Scientist: The target is the regulatory protein for the glycine cleavage pathway from Gammaproteobacteria: MSKRLPPLNALRVFDAAARHLSFTRAAEELFVTQAAVSHQIKSLEDFLGLKLFRRRNRSLLLTEEGQSYFLDIKEIFSQLTEATRKLQARSAKGGADGEFTTQFCHPVAGAQALQL

The starting nanobody, numbered sequentially along its chain: QVQLVETGGGLVQAGGSLRLSCAASGRYAGLYNIAWFRQAPGTEREFVALIDVDGDTAYADSVKGRFVISRDNDKNMAYLQMNSLKSEDTAIYYCGAFLGLVPDPSELEERINYWGQGTQVTVSS

Predicted starting complex, target first:
């Protein structure tokens, strides 16, 4: 029934690429090359046996499968971040919290912030 | 997978108000950002307003202060309250759904995953 987890680094790359709809901007965020992003996405698509991205003119878009997968991965990463925060908060005292920013955290802020 | 239906268009006198609704249905519909665009005859479709899943908003300069976008995530609805309407606001209004970070408005139209059919707004003098 269930399969092994996909390569986790490819999921990290997919999350960034889906948020930006740009392999170049995902590469910039992740401090890797665009070629490395493209390779990781291809590896993930090969693992899944389906396409996650498509082109429309010059724009990069998620396929229908890519959209649902991105939303699932976003929730999974949110739960991972929360589980980590809870563990750190249990061990912290004196006002320290367990929140941290990683490549797995929720995307950066809403529309108005991005315009700056 | 996501279906969008606009309602609330019609004929209104200049200075009047109108409220457009965008009903989203389908799996994950409530997790999409929503944008409104409009198109007058003989023009390109232009950005009007957007609201992301967190409730943060952005507006085109031409409607700022007159239009208010909102959403009700429990009902999977987005609304565009249009006040102080002008003849220049006459257009077909479309809602669109998109994912990810909010891009520059010039890039947004190409990133829309799903479009509604549009609703006509006509502002008479």
């Amino acid at each position: 029934m269930s399969k092994r987890l996909p390569p986790l680094n490819a999921l990290r790359v997919f999350d960034a690429a889906a948020r930006h709809l740009s392999f170049t901007r995902a590469a910039e965020e992740l401090f890797v090359t665009q070629a490395a992003v493209s390779h990781q996405i291809k590896s993930l698509e090969d693992f899944l046996g389906l396409k996650l991205f498509r082109r429309r003119n010059r724009s990069l878009l998620l396929t229908e499968e890519g959209q649902s997968y991105f939303l699932d991965i976003k929730e999974i990463f949110s739960q991972l971040t929360e589980a980590t925060r809870k563990l750190q908060a249990r061990s912290a005292k004196g006002g320290a919290d367990g929140e941290f920013t990683t490549q797995f955290c929720h995307p950066v802020a809403g529309a108005q912030a991005l315009q700056l | 997978q996501v279906q969008l239906v606009e309602t609330g268009g019609g004929l209104v006198q200049a200075g009047g108000s109108l409220r457009l609704s965008c009903a989203a249905s389908g799996r994950y519909a409530g997790l999409y950002n929503i944008a409104w665009f409009r198109q007058a005859p003989g023009t390109e479709r232009e950005f009007v307003a957007l609201i992301d899943v967190d409730g943060d908003t952005a507006y085109a300069d031409s409607v700022k202060g007159r239009f208010v976008i909102s959403r009700d995530n429990d009902k999977n609805m987005a609304y565009l309250q249009m006040n102080s309407l002008k003849s220049e606001d006459t257009a077909i209004y479309y809602c669109g759904a998109f994912l990810g970070l909010v891009p520059d408005p010039s890039e947004l139209e190409e990133r829309i995953n799903y479009w509604g059919q549009g609703t006509q707004v006509t502002v008479s003098s």

Colleague: Every structure and binding outcome here is computed rather than measured.

Scientist: The first step is L101I with E110D, both in CDR3. Leu101 rests on target Arg19, sharing a backbone hydrogen bond, and Glu110 hydrogen-bonds to target Ser59. True or false: this variant is predicted to outperform the starting design.

Colleague: True, and it becomes the template. Ile101 keeps both Arg19 contacts and adds target His20, while Asp110 forms a backbone hydrogen bond with target Arg56 instead. Closer packing may help, though neither substitution is isolated.

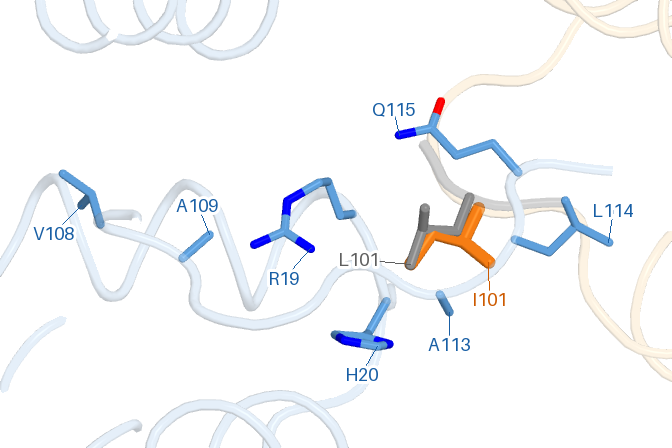
L101I near target Arg19 and His20, with the old side chain gray, the new orange and target residues blue. The close-ups each come from a single predicted structure, whose polar contacts are dashed; the text counts only contacts that most of the models share.

Scientist: Next come L31K in CDR1 and P103Y in CDR3. Leu31 touches target Leu71, and Pro103 has no steady partner. Is the pair a predicted upgrade?

Colleague: Yes, an upgrade, and both carry forward. Lys31 still touches Leu71, while Tyr103 hydrogen-bonds to target His20 and lies against target Arg25. The pose shifts, adding packing on target Leu61, Leu71 and Asp72 but costing the Ile101 contact with His20 and binder Glu107's salt bridge to Arg25. The broader coverage plausibly outweighs those losses.

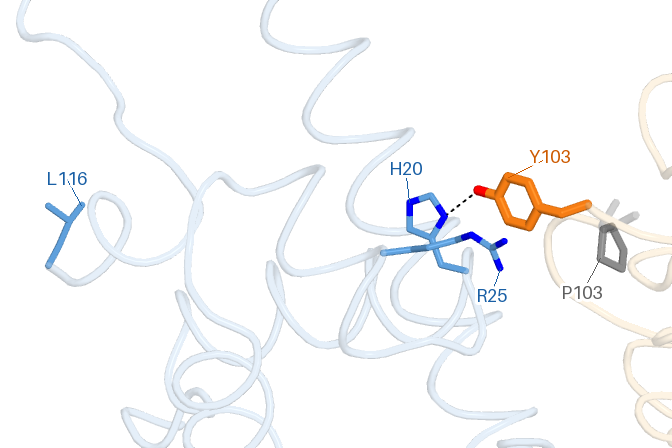
P103Y with target His20 and Arg25.

Scientist: Take L99K and D110S in CDR3. Leu99 sits against target Gln67, Phe70 and Leu71, and Asp110 has its backbone bond with target Arg56. Is the predicted effect on affinity enhancing, neutral or detrimental?

Colleague: Strongly detrimental, so the template stays. No reliable binding arrangement emerges. Burying a charge in a largely hydrophobic patch could be costly, although Ser110 may contribute.

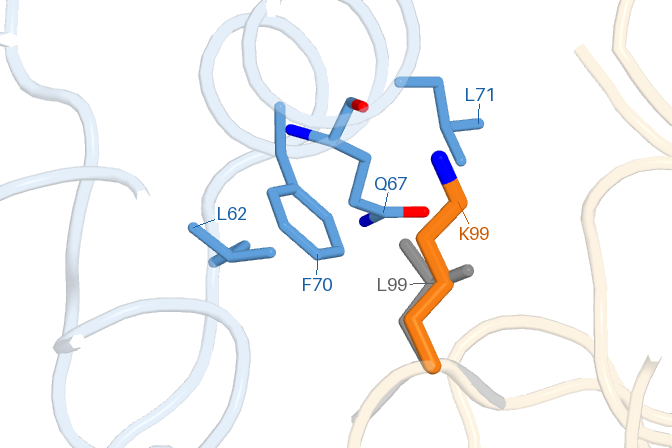
L99K overlaid beside target Leu62, Gln67, Phe70 and Leu71.

Scientist: Now Y32I in CDR1 with I101V. Tyr32 hydrogen-bonds to target Gln67 and touches target Leu71, and Ile101 pairs backbones with target Arg19. How would you characterise the modelled impact on the bound state?

Colleague: It is greatly destabilised, and the nanobody cannot be placed with confidence. Isoleucine lacks tyrosine's hydroxyl and ring, and valine offers less packing surface, so either could be responsible.

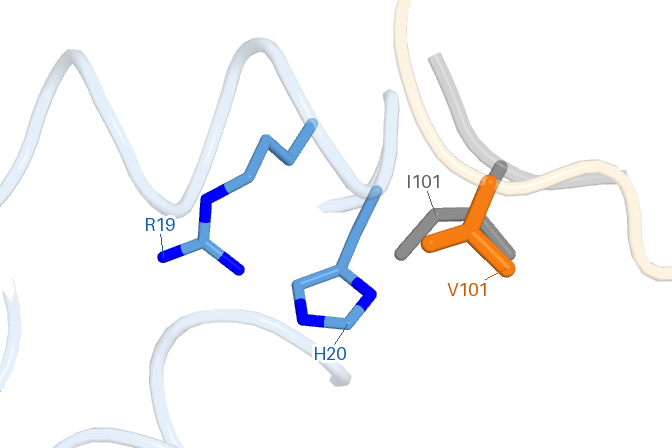
I101V near target Arg19 and His20.

Scientist: Consider R111Y and I112T in CDR3. Arg111 lies across target Leu21 and Leu61, and Ile112 has a backbone hydrogen bond with target Arg56. Is the variant expected to be affinity-enhancing, affinity-reducing or neutral?

Colleague: Neutral, so the template stands. Tyr111 covers both leucines plus target Ser59, and Thr112 keeps the backbone bond. This suggests that reach matters more than charge at binder position 111.

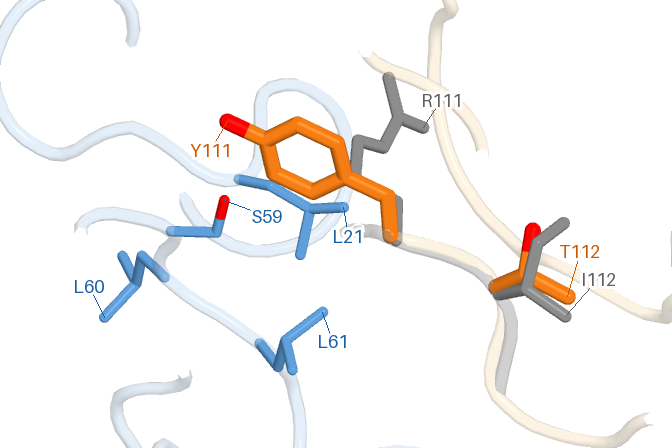
R111Y and I112T with target Leu21, Ser59 and Leu61.

Scientist: Then Y28L in CDR1 and Y114R in CDR3. Tyr28 contacts target Ser68, Leu71 and Asp72, hydrogen-bonding to the last, while Tyr114 only grazes target Glu64 and Gln67. Do they bring stronger predicted binding?

Colleague: No, it weakens sharply. Leu28 keeps Ser68 and Leu71 but loses Asp72. The pose moves, Arg114 forms a salt bridge with Glu64, and binder Arg27 hydrogen-bonds to Ser68. These gains apparently cannot replace what the tyrosines provide.

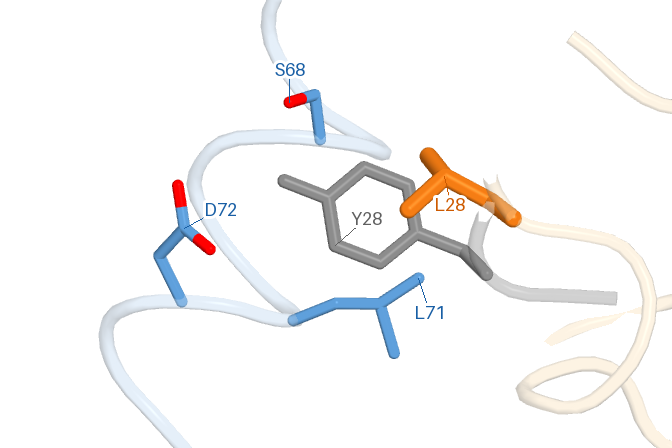
Y28L beside target Ser68, Leu71 and Asp72.

Scientist: What about K31M with P105I in CDR3? Lys31 touches target Leu71, and Pro105 makes no lasting contact. True or false: the variant would beat the template in predicted binding.

Colleague: False, they roughly tie, and neither substitution is kept. Met31 also touches Leu71, and Ile105 finds no partner. Leucine, lysine and methionine all make that Leu71 contact, probably through their hydrocarbon portions.

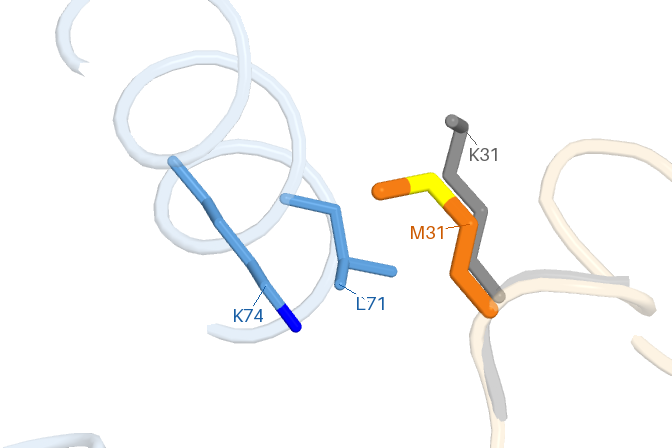
K31M near target Leu71 and Lys74.

Scientist: Next are R111H and I112R, replacing the arginine on target Leu21 and Leu61 and the isoleucine whose backbone bonds with target Arg56. Is that a predicted upgrade?

Colleague: No, a large downgrade. His111 touches only Leu61, and Arg112 loses the backbone bond and approaches target Arg54. Binder Tyr28 also loses its packing on target Asp72. Charge repulsion and reduced packing are both plausible causes.

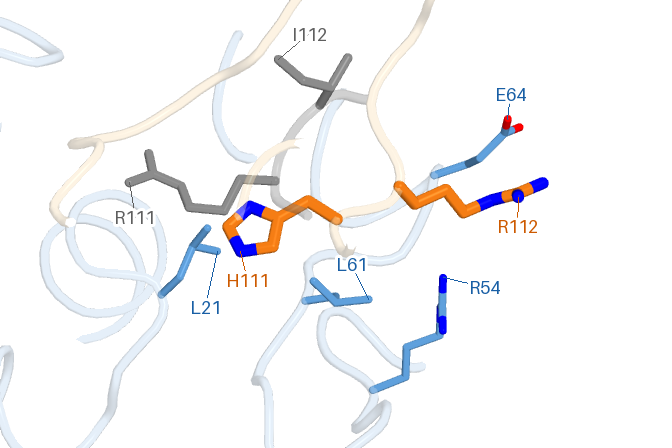
R111H and I112R with target Leu21, Arg54, Leu61 and Glu64.

Scientist: Suppose we pair Y28I with Y103S. Tyr28 spans target Ser68, Leu71 and Asp72, and Tyr103 engages target His20 and Arg25. How would you classify the predicted effect on affinity?

Colleague: Severely detrimental, with no dependable model of the complex. Two rings and their hydrogen bonds go at once, which probably loosens both loops' hold.

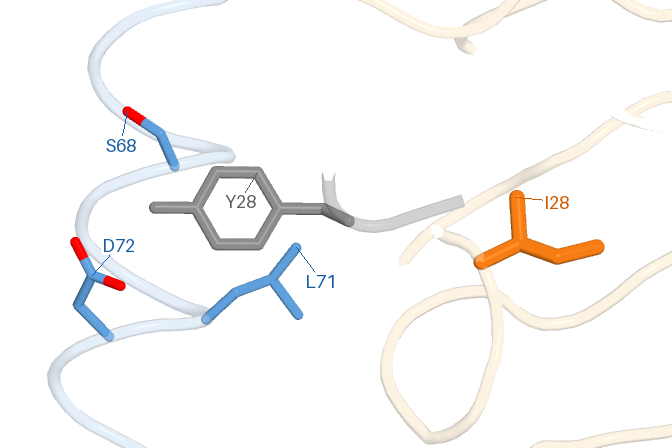
Y28I overlaid beside target Ser68, Leu71 and Asp72.

Scientist: Now L99I with Y103A. Leu99 meets target Gln67, Phe70 and Leu71, while Tyr103 bonds to target His20 and leans on target Arg25. What happens to the modelled bound state?

Colleague: It is heavily destabilised. Ile99 trades Leu71 for target Leu62, and Ala103 loses the hydrogen bond and hardly reaches Arg25. The missing ring may explain much of this, but isoleucine's different branching could also matter.

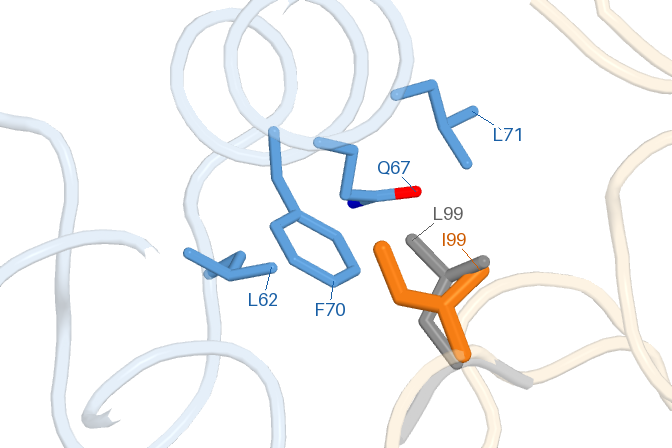
L99I among target Leu62, Gln67, Phe70 and Leu71.

Scientist: Take K31M with Y114H. Lys31 rests on target Leu71, and Tyr114 brushes target Glu64 and Gln67. Is this expected to enhance affinity, reduce it or leave it alone?

Colleague: Reduce it. Met31 keeps Leu71 and His114 hydrogen-bonds to Gln67, but binder Arg111 leaves target Leu61. The earlier tie involving K31M makes His114 the likelier cause, though that is only an inference.

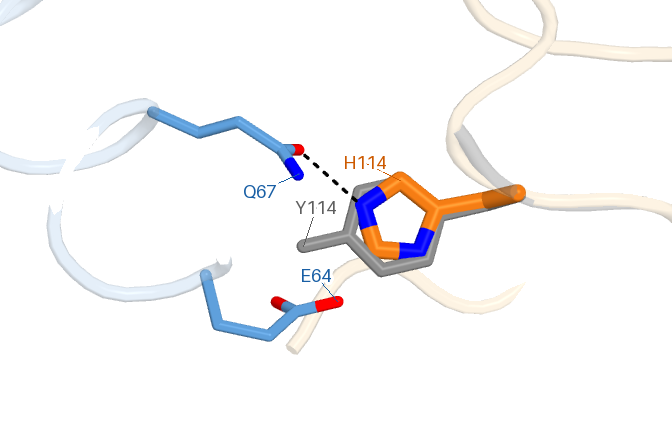
Y114H near target Glu64 and Gln67.

Scientist: Then G100H and E109G in CDR3. Gly100 lightly touches target Ala18 and Arg19, and Glu109 skims target Arg56. Is stronger binding predicted?

Colleague: No, much weaker. His100 bonds to the Ala18 backbone and contacts target Arg19 and Leu21, while Gly109 has no steady partner. The pose shifts, separating binder Leu99 from target Phe70 and binder Arg111 from target Leu61, and breaking Ile101's backbone bond with Arg19. The added bulk may displace the loop.

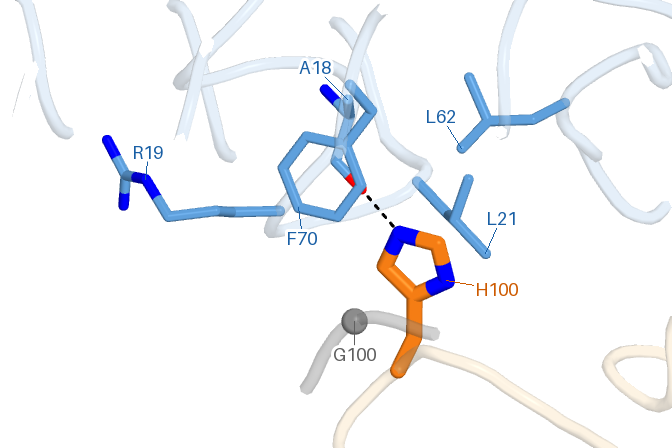
G100H among target Ala18, Arg19 and Leu21.

Scientist: Consider Y103D with R111M. Tyr103 contacts target His20 and Arg25, and Arg111 covers target Leu21 and Leu61. True or false: the variant is predicted to outperform the template.

Colleague: False, it underperforms. Asp103 forms a salt bridge with Arg25 but loses His20, and Met111 retains only Leu21. Binder Asn113 gains a hydrogen bond to target Gln67, yet the new polar contacts seem not to repay the lost ones.

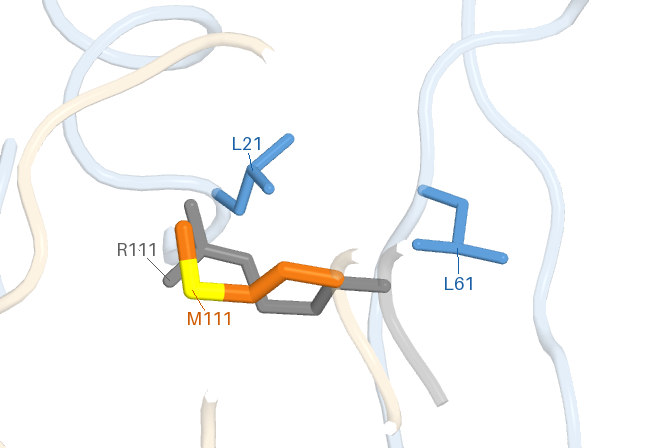
R111M beside target Leu21 and Leu61.

Scientist: Next, V53W in CDR2 with Y114I. Val53 just reaches target Lys74, and Tyr114 is in light contact with target Glu64 and Gln67. Would that be an upgrade in the predictions?

Colleague: No, a steep downgrade. Trp53 lies against Lys74, but Ile114 loses contact. The nanobody shifts, losing Tyr28's contact with target Ser68, Lys31's with target Leu71 and Ile112's backbone bond with target Arg56. The bulky tryptophan may push it aside, or Tyr114 may give more support than its contacts suggest.

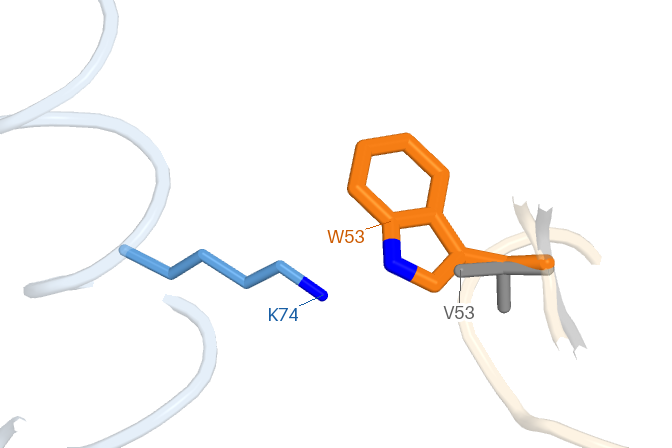
V53W next to target Lys74.

Scientist: Now Y28K with N113R in CDR3. Tyr28 touches target Ser68 and Leu71 and bonds to target Asp72, while Asn113 rests on target Gln67. Is the computed effect on affinity enhancing, neutral or detrimental?

Colleague: Very detrimental, and the binding position is left uncertain. Lysine could in principle pair with Asp72, but it lacks the ring's broad surface. Arg113's share of the loss is unknown.

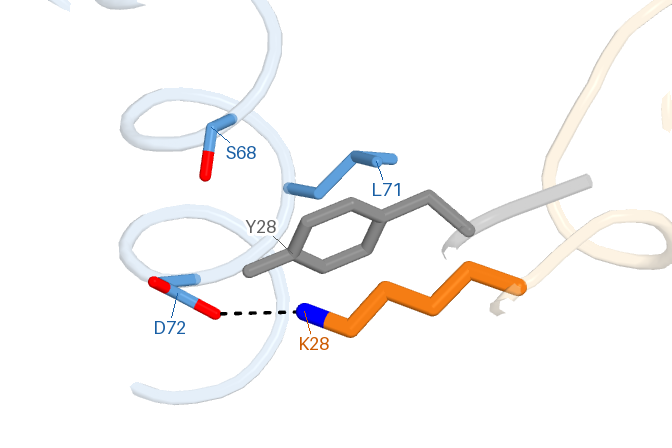
Y28K with target Ser68, Leu71 and Asp72.

Scientist: What of Y28R with R111H? Tyr28 again starts on target Ser68, Leu71 and Asp72, and Arg111 on target Leu21 and Leu61. How does the predicted bound state respond?

Colleague: It is destabilised. Arg28 keeps Leu71 and forms a salt bridge with Asp72, but loses Ser68. His111 gives up Leu61, touching target Leu21 and Ser59 and bonding to the target's Leu60 backbone. Binder Tyr114 gains a hydrogen bond to target Gln67. Again, added polar bonds appear not to offset lost packing.

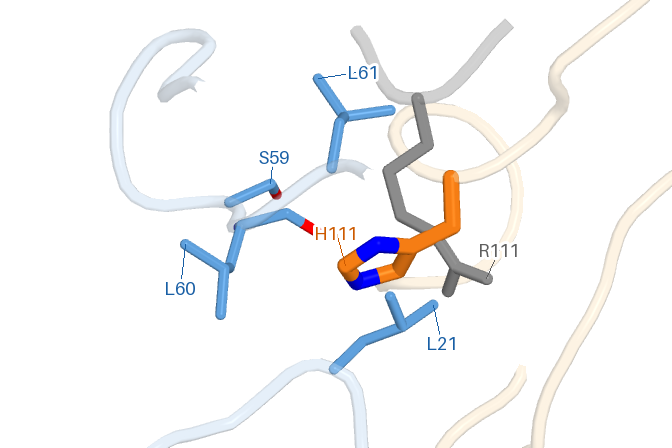
R111H with target Leu21, Ser59, Leu60 and Leu61.

Scientist: Take P105I with N113Y. Pro105 has no steady partner, and Asn113 touches target Gln67. Is the variant predicted to be affinity-enhancing, affinity-reducing or neutral?

Colleague: Affinity-enhancing, and both substitutions join the template. Tyr113 contacts target Leu61, Leu62 and Gln67 and hydrogen-bonds to the Leu62 backbone. The pose shifts, and binder Tyr114 bonds to Gln67. Ile105 still has no partner, so the ring's packing is a plausible reason, though an effect on loop shape cannot be excluded.

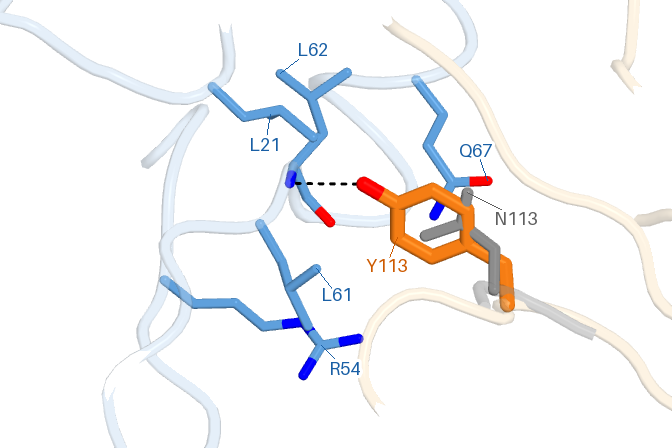
N113Y among target Leu61, Leu62 and Gln67.

Scientist: Then L99R with G100K. Leu99 sits on target Gln67 and Phe70, and Gly100 grazes target Ala18 and Arg19. Do they give stronger predicted binding than the template?

Colleague: No, far weaker, with no trustworthy placement. Long, positive side chains probably fit poorly in this tight, partly hydrophobic spot near Arg19.

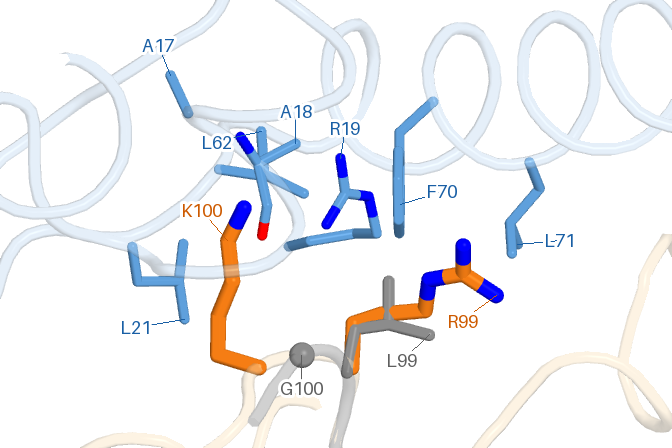
L99R and G100K overlaid near target Ala18, Arg19 and Phe70.

Scientist: Which design is best overall?

Colleague: The one carrying L31K, L101I, P103Y, P105I, D110 from E110D, and N113Y. Its interface is confidently modelled, and it is predicted to bind far better than the start: QVQLVETGGGLVQAGGSLRLSCAASGRYAGKYNIAWFRQAPGTEREFVALIDVDGDTAYADSVKGRFVISRDNDKNMAYLQMNSLKSEDTAIYYCGAFLGIVYDISELEDRIYYWGQGTQVTVSS

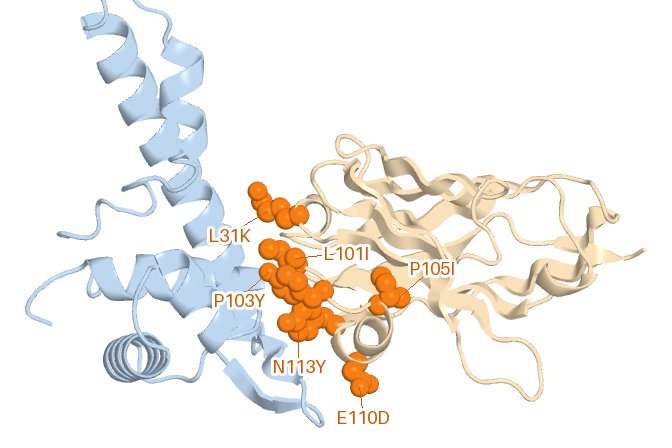
The final complex, with the target pale blue, the binder pale orange and side chains that differ from the start as orange spheres.

Scientist: So what does this target want from a binder?

Colleague: The predictions favor side chains that pack and hydrogen-bond together: binder Tyr28 at target Asp72, Tyr32 at Gln67 and Leu71, Tyr103 at His20 and Arg25, Tyr113 at Leu61 and Leu62, and Tyr114 at Gln67. They also favor binder Leu99 against target Phe70, a tiny Gly100, and backbone bonds from Ile101 to target Arg19 and from Asp110 and Ile112 to target Arg56. Binder position 111 suits arginine or tyrosine, which span target Leu21 and Leu61, while 31 and 105 look more tolerant.

Since substitutions come in pairs, individual blame is tentative. Still, the predictions argue against positive charge at binder positions 99 and 112, bulk at 53 and 100, and trading an interface tyrosine for a smaller side chain or a salt bridge.